# Side-chain changes in a minibinder against a lumazine-binding protein

The target was the lumazine-binding protein from Xanthomonadales.

Target sequence: MNSHRDVLDVAQKYLRGIYIGGSATLHEVFRESARVEDIVTGAFRSRSAAEYIATVASRQSPFAGGEEFAMAPTSITVLGDMAVVTADLRFLGNNYFNVLSFLRDNGRWGIAHKLFGSPRR

Starting binder sequence: MTLEALKRALKRAKATVRRKLRSLDASEEVRRMLGKIAFNGLKKTMYRLWGEYGDDPAKAVELMDKKGRNLANAAESFVRSM

Co-folded model of the target and the binder:
């Protein structure tokens, strides 16, 4: 089995889930225990995966807003049962950088942590 | 402005999206998913435009038709990324 491909498949499912605002899709790729953290608003913010997914699903998704799909992984590192994927995202008019940490648990890869930010200008 | 003009524009926008989806090289499951999301988004847009553009029906209709084209283009972009 190719762990790089398996992790990349989950990461791409995550990106598609963000693009369509798909709550069910995002719940499938996030571990239940996962945290999503950022300082985009200028103050530290830490949310559970469920809180984050609810926020994403409550907004008009990039697809529903008519944005082109402009999200892609930029790097992947796999070491045993852990992995890290970085990605560039265009989301609701802004550019974001994601750092996604993964764990393989009972043969299934899931996102254990999402860190994200946007270039400040 | 009556909601009927916007309902007609909604029908046109749905048709634009439907034609695009039929032309895309994607599974029936993907087409159905994109269609469901797009049609729901178009309906929400119709009601929003009805509330916002009561005094400018031509603009509301223009924006409704534009939303259909934008969703069709977005669907194509998404399928190409797969």
């Amino acid at each position: 089995m190719n762990s790089h491909r398996d992790v990349l498949d989950v990461a791409q499912k995550y990106l598609r889930g963000i693009y369509i605002g798909g709550s069910a899709t995002l719940h499938e790729v996030f571990r239940e225990s996962a945290r999503v953290e950022d300082i985009v608003t200028g103050a530290f913010r830490s949310r559970s995966a469920a809180e984050y997914i609810a926020t994403v699903a409550s907004r008009q998704s990039p697809f529903a807003g008519g944005e082109e799909f402009a999200m892609a992984p930029t790097s992947i590192t796999v070491l045993g049962d852990m992995a890290v994927v970085t990605a560039d995202l265009r989301f609701l008019g802004n550019n974001y950088f994601n750092v996604l940490s993964f764990l393989r648990d009972n043969g299934r890869w899931g996102i254990a942590h999402k860190l994200f930010g946007s270039p400040r200008r | 402005m009556t909601l009927e003009a916007l309902k007609r524009a909604l029908k046109r926008a749905k048709a634009t999206v439907r034609r695009k989806l039929r032309s895309l090289d994607a599974s029936e499951e993907v087409r159905r998913m994109l269609g469901k999301i797009a049609f729901n988004g178009l309906k929400k847009t119709m009601y929003r435009l009805w509330g916002e553009y009561g005094d400018d029906p031509a603009k509301a209709v223009e924006l409704m038709d534009k939303k259909g084209r934008n969703l069709a283009n977005a669907a194509e972009s998404f399928v190409r990324s797969m």

All structures and changes in binding described here were predicted computationally, and none was measured at the bench.

## Helix 2 and the target's Phe63

Predicted binding improved under Gly51Asp, and this design became the running best. Neither the glycine nor the aspartate, in the binder's second helix, held a steady contact with the target, so the contacts did not explain the gain. Replacing a flexible glycine may have steadied the helix.

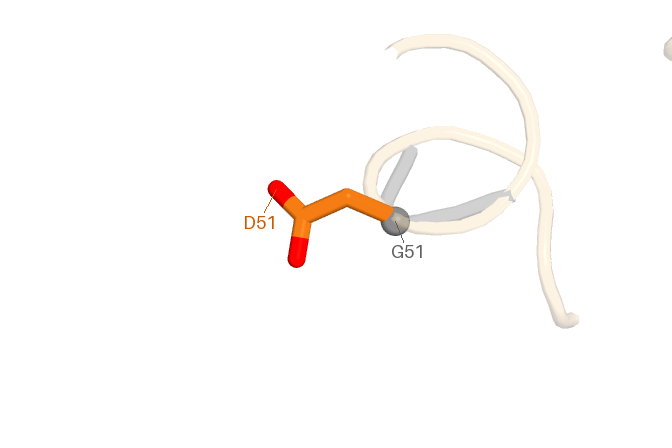
Gly51Asp, with the old binder laid onto the new pose, the old residue in gray and the new in orange; target residues, blue in other close-ups, are too distant to be drawn. Dashes in these pictures mark polar contacts in a single prediction; the discussion ignores those that don't recur across predictions.

For Ala38Lys/Ala74Ser, the prediction was much weaker binding than that of the running best. Both alanines had rested against the target's Phe63, and Ala74 had also met its Gly66 and formed a backbone hydrogen bond to its Tyr19. The new design could not be placed on the target with confidence. A long, charged lysine and a polar serine may both have been poor neighbours for the aromatic ring, but their effects were not separated.

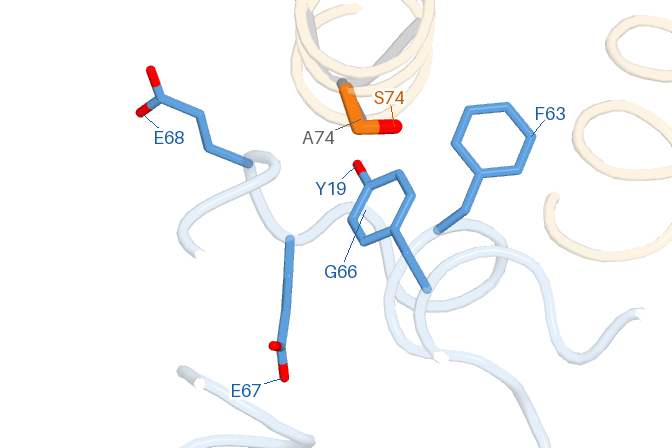
Ala74Ser, laid onto the earlier design's pose, with target Tyr19, Phe63, Gly66, Glu67 and Glu68.

Ala38Leu counted as a heavy loss for predicted binding. Where alanine had lain against the target's Phe63, leucine left no reliable model of the complex. Since leucine is also nonpolar, the likely difficulty was its size.

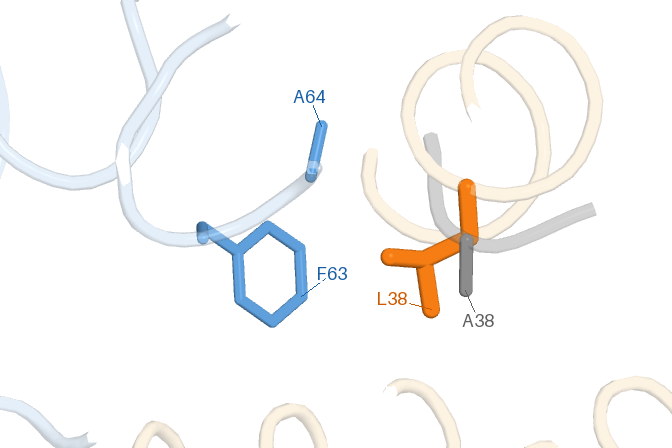
Ala38Leu beside target Phe63 and Ala64.

## Around the target's Arg16 and Ile20

Compared with the running best, Gly68Ala/Met82Gln produced tighter predicted binding, and both changes were carried forward with Asp51. The binder's terminal Met82 had leaned on the target's Arg16, which glutamine only grazed. Binder position 68, in helix 3, had no steady target contact before or after. Alanine favors a helix more than glycine does, and glutamine suits an exposed chain end, so either could have contributed.

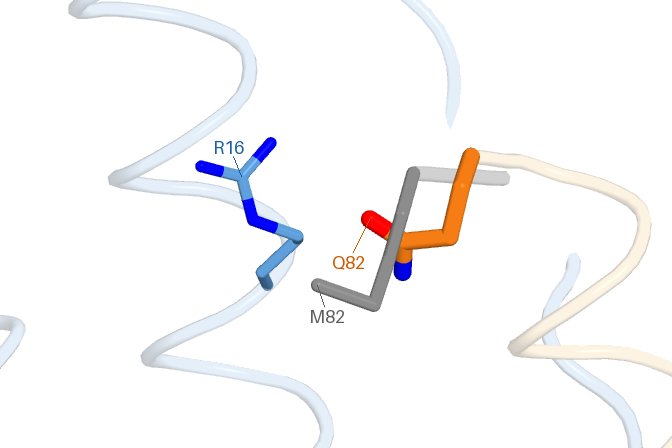
Met82Gln beside target Arg16.

When Met33Phe/Ser77Asp was introduced, modelled recognition of the target deteriorated sharply. Met33 had touched the target's Ile20, while Ser77 had sat against its Glu68 and hydrogen-bonded to the backbone of its Phe69. No dependable binding mode remained. Aspartate may have been repelled by the glutamate, or the rigid phenylalanine may have fitted less well than a pliable methionine.

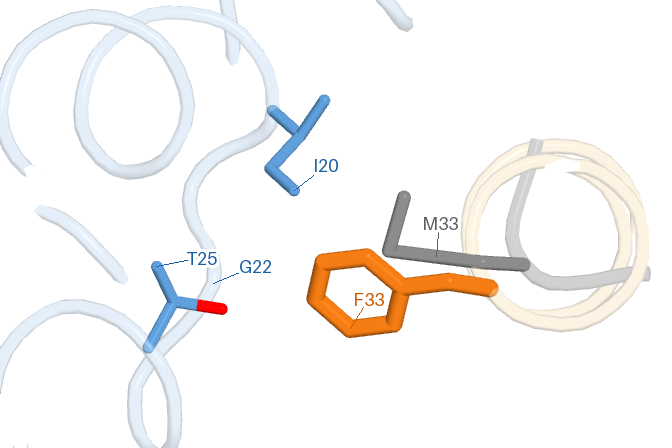
Met33Phe with target Ile20, Gly22 and Thr25.

Computed binding was impaired under Thr16Arg/Gln82Arg. Binder position 16, in helix 1, made no lasting target contact with either side chain, and Arg82 lost the glutamine's faint contact with the target's Arg16. Repulsion between Arg82 and that target arginine was a plausible cause, although the helix 1 change could not be excluded.

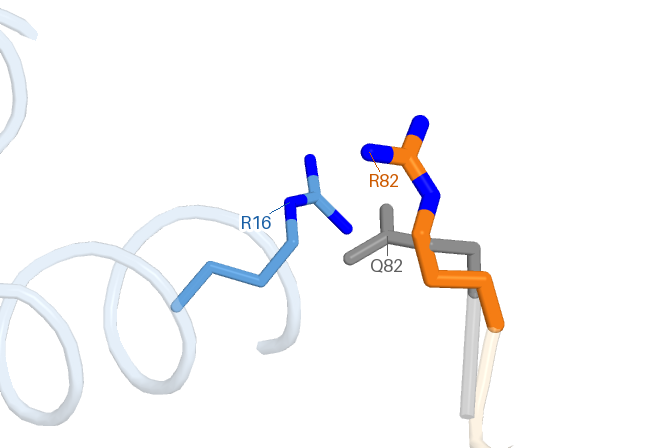
Gln82Arg near target Arg16.

## The binding faces of helices 2 and 3

The prediction for Leu71Trp/Ala75Phe was greatly weakened binding relative to the running best. In helix 3, Leu71 had covered the target's Ala64 and Ala75 had adjoined its Phe63. With large aromatic groups at both sites, the binder's placement became uncertain, probably because the helix could no longer approach closely.

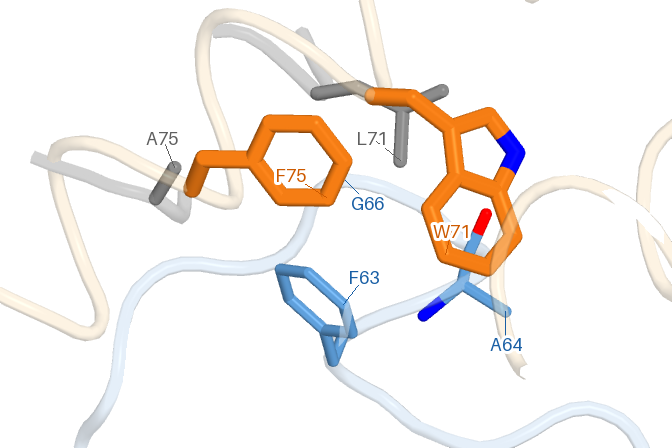
Leu71Trp/Ala75Phe with target Phe63, Ala64 and Gly66.

Lys67Leu/Leu71Ser amounted to a large setback for predicted binding. Lys67 had hydrogen-bonded to the backbone of the target's Ala64 and touched its Gly65, while Leu71 had met the same alanine. The new design found no well-defined position. Leucine's side chain cannot donate a hydrogen bond and serine offers little nonpolar surface, so the hold on this end of the target helix may have suffered from both changes.

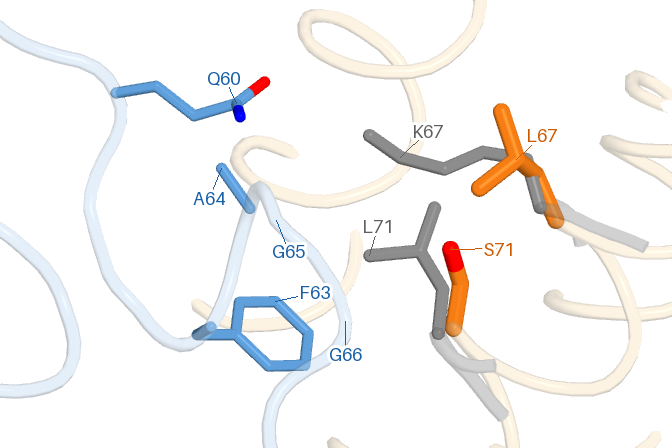
Lys67Leu/Leu71Ser, laid onto the earlier design's pose, with target Gln60 and Phe63 through Gly66.

Set against the running best, Ser77Tyr/Gln82Trp gave far looser modelled binding. Ser77 had fitted against the target's Glu68 and bonded to the backbone of its Phe69, whereas Gln82 had only brushed its Arg16. The new complex was too uncertain for contacts to be assigned. Tyrosine carries its hydroxyl much farther out than serine and probably could not preserve the bond, though the bulky tryptophan may also have interfered.

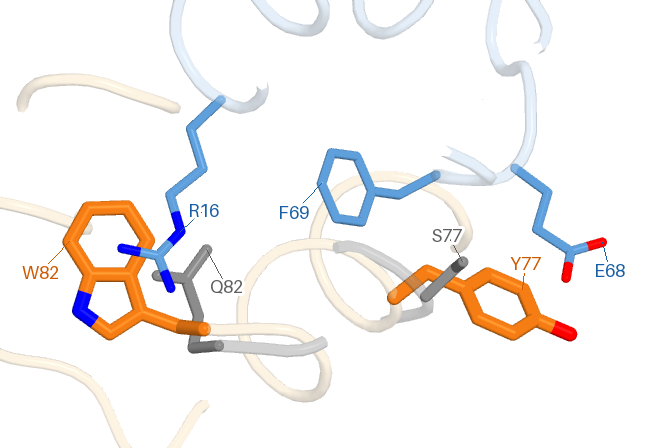
Ser77Tyr/Gln82Trp with target Arg16, Glu68 and Phe69.

With Leu34Asp/Phe78Asp in place, predicted recognition fell steeply. Leu34 had lain against the target's Phe63, and Phe78 had spread across its Arg16, Tyr19, Ile20 and Phe69. No trustworthy arrangement emerged with the aspartates. Burying short, charged side chains against this largely nonpolar surface would be expected to cost both packing and hydration.

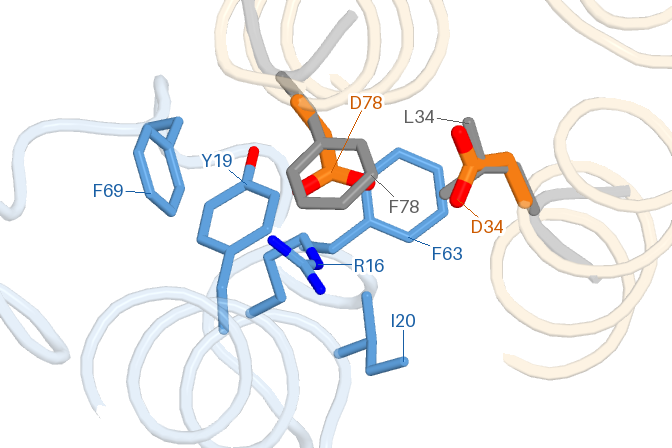
Leu34Asp/Phe78Asp, laid onto the earlier design's pose, with target Arg16, Tyr19, Ile20, Phe63 and Phe69.

Predicted binding was severely impaired under Ala38Thr. The alanine's contact with the target's Phe63 gave way to a complex that could not be modelled reliably. Threonine adds only a methyl and a hydroxyl, so this result, together with that for leucine, suggested very little spare room beside the ring.

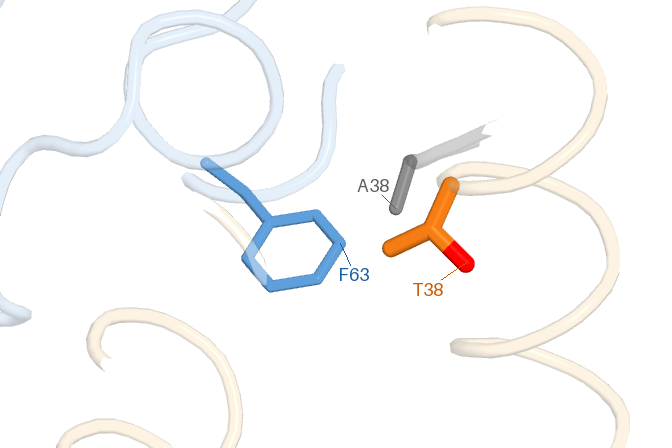
Ala38Thr beside target Phe63.

## Around the target's Phe63 and Ala64

For Gly41Ser/Arg69Glu, the prediction was greatly improved binding, and the design became the running best. Gly41 in helix 2 had made no steady target contact, but serine settled against the target's Ala64 and hydrogen-bonded to its backbone. Backbone carbonyls near the end of a helix often lack partners, and a short hydroxyl side chain can supply one with little added bulk. Binder position 69 had no steady target contact in either form. The serine thus offered the more visible explanation, but the charge reversal may also have helped.

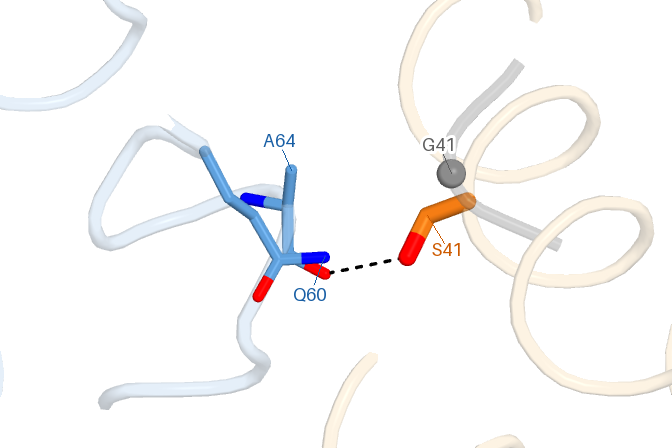
Gly41Ser with target Gln60 and Ala64.

Leu34Glu/Ser41Asp represented a major loss in computed binding. Leu34 had contacted the target's Phe63 and Ser41 had bonded to the backbone of its Ala64, and without them the binder had no convincing placement. Glutamate presumably suited the ring poorly, and an ionized aspartate cannot donate a hydrogen bond as serine can.

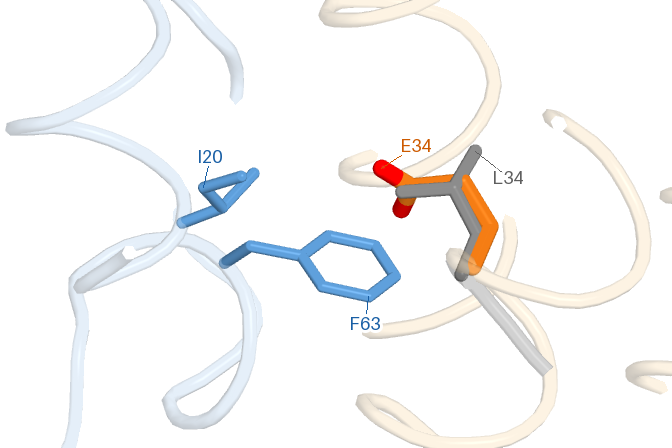
Leu34Glu, laid onto the earlier design's pose, with target Ile20 and Phe63.

Relative to the running best, Leu34Met/Leu71Met produced looser predicted binding. Met34 kept the leucine's contact with the target's Phe63 and also reached its Ile20, while Met71 kept the contact with its Ala64 and also reached Phe63. Elsewhere, the binder's Lys67 lost touch with the target's Gly65. Wider reach therefore did not make a better design, perhaps because flexible methionines cost more to hold in place than leucines.

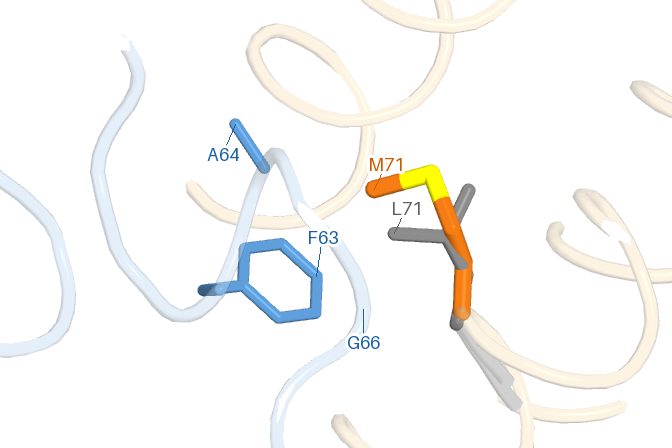
Leu71Met with target Phe63, Ala64 and Gly66.

## Helix 3 along the target's Gly66 to Phe69 loop

Once Ala74Val was made, modelled recognition declined. Valine retained the contacts with the target's Phe63 and Gly66 and extended to its Glu67 and Glu68, but the backbone hydrogen bond to its Tyr19 disappeared. The binder's Ser77 lost its hold on target Glu68 and Phe69, and its Lys67 parted from target Gly65. A new contact from binder Ile37 to target Ile20 and a hydrogen bond from binder Asn70 to the backbone of target Gly66 did not compensate. The branched side chain appeared to have shifted the seating of helix 3.

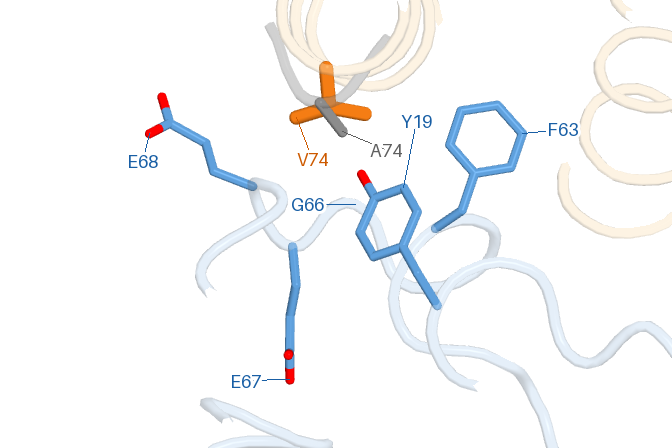
Ala74Val with target Tyr19, Phe63, Gly66, Glu67 and Glu68.

Binding under Ser77Glu/Phe78Ile was predicted to be much impaired. Ser77 had engaged the target's Glu68 and Phe69, and Phe78 had covered the patch around its Tyr19 and Ile20, but the new residues could not be located with any assurance. Glutamate may have opposed the charge of target Glu68, and isoleucine probably could not span the surface that the ring had covered.

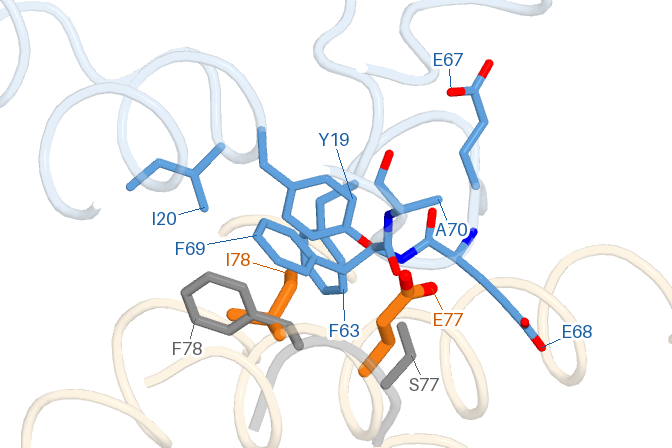
Ser77Glu/Phe78Ile, laid onto the earlier design's pose, with target residues including Tyr19, Ile20, Glu68 and Phe69.

The prediction for Thr16Glu/Ser77Thr was weaker binding than that of the running best. Thr77 still touched the target's Glu68 but lacked serine's hydrogen bond to the backbone of its Phe69, and binder Ala74 lost its bond to target Tyr19. Binder Ile37 and Leu71 gained contacts with target Ile20 and Phe63, respectively. Because binder position 16 again had no steady target contact, the extra methyl at 77 seemed the likelier cause, although it was not tested alone.

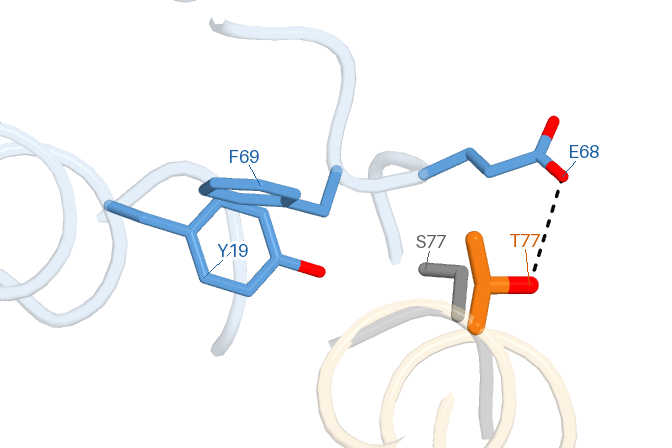
Ser77Thr with target Tyr19, Glu68 and Phe69.

## Positions facing the target's Phe63 and Glu68

Ala38Leu, now made in the binder carrying Ser41 and Glu69, counted as a large loss for predicted binding. As before, exchanging the alanine beside the target's Phe63 left the complex poorly defined. The intervening changes had apparently made no room for leucine.

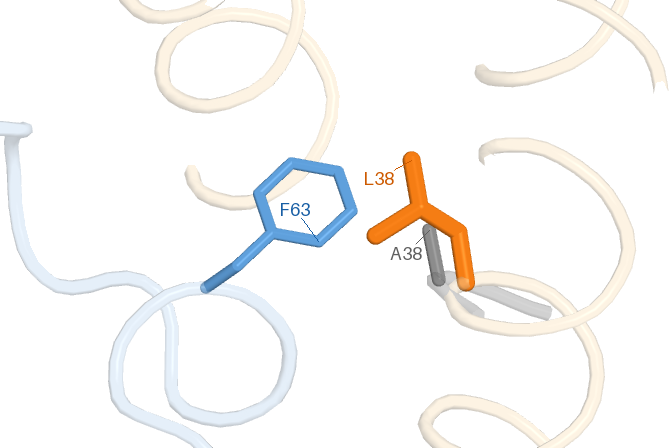
Ala38Leu next to target Phe63.

Compared with the running best, Ala38Val/Asn73His gave much looser computed binding. Valine kept the contact with the target's Phe63, and His73 lay against and hydrogen-bonded to its Glu68, which asparagine had scarcely reached. Only the contact between binder Lys67 and target Gly65 was lost, so the contacts did not explain the size of the decline. The other results at position 38 pointed to valine's bulk, without clearing the histidine.

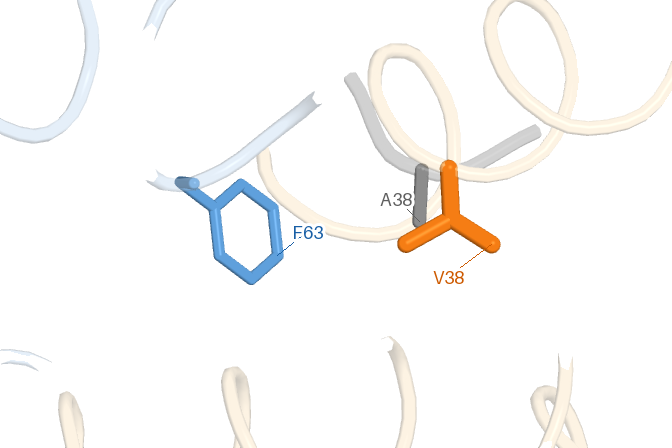
Ala38Val beside target Phe63.

## The interface as a whole

The best design overall was Gly41Ser/Gly51Asp/Gly68Ala/Arg69Glu/Met82Gln. It was predicted to bind far better than the starting binder, and its interface was modelled with confidence.

Final binder sequence: MTLEALKRALKRAKATVRRKLRSLDASEEVRRMLGKIAFNSLKKTMYRLWDEYGDDPAKAVELMDKKAENLANAAESFVRSQ

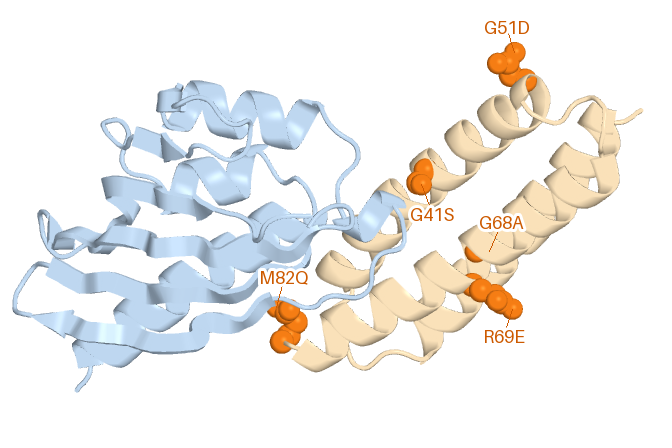
The final complex, with the target in pale blue, the binder in pale orange and the side chains that differ from the start as orange spheres.

The predictions favored a binder whose second and third helices closed tightly around the target's Phe63 and Ala64. Binder Leu34, Ile37 and Leu71 supplied the aliphatic surface, while alanines at 38, 74 and 75 appeared to allow the close approach. The case for a small side chain was strongest at 38 and also direct at 74, whereas 75 was changed only in a pair and Ile37 was never changed. Alongside, the binder's aromatic Phe78 covered target Arg16, Tyr19, Ile20 and Phe69, flanked by binder Met33, Ser81 and Gln82.

Around this core, the favored polar side chains addressed the target's backbone: binder Ser41 and Lys67 bonded to target Ala64, and binder Ser77 to target Phe69. The backbone of binder Ala74 also bonded to target Tyr19. Every design that replaced Ser77 fared worse, even with threonine, although each carried a second change. Every improved design replaced a helical glycine, which suggested that firmer helices helped even away from the interface.

The predictions argued against added bulk at binder positions 38 and 74 and, less directly, at 71, 75 and 77. They also disfavored designs that put charged side chains against the target's nonpolar surface, acids at binder positions 41 or 77, or an arginine near the target's Arg16. What they favored on this target was a close nonpolar fit around Phe63, a broad ring over Tyr19 and Ile20, and well-placed hydrogen bonds to the neighbouring backbone.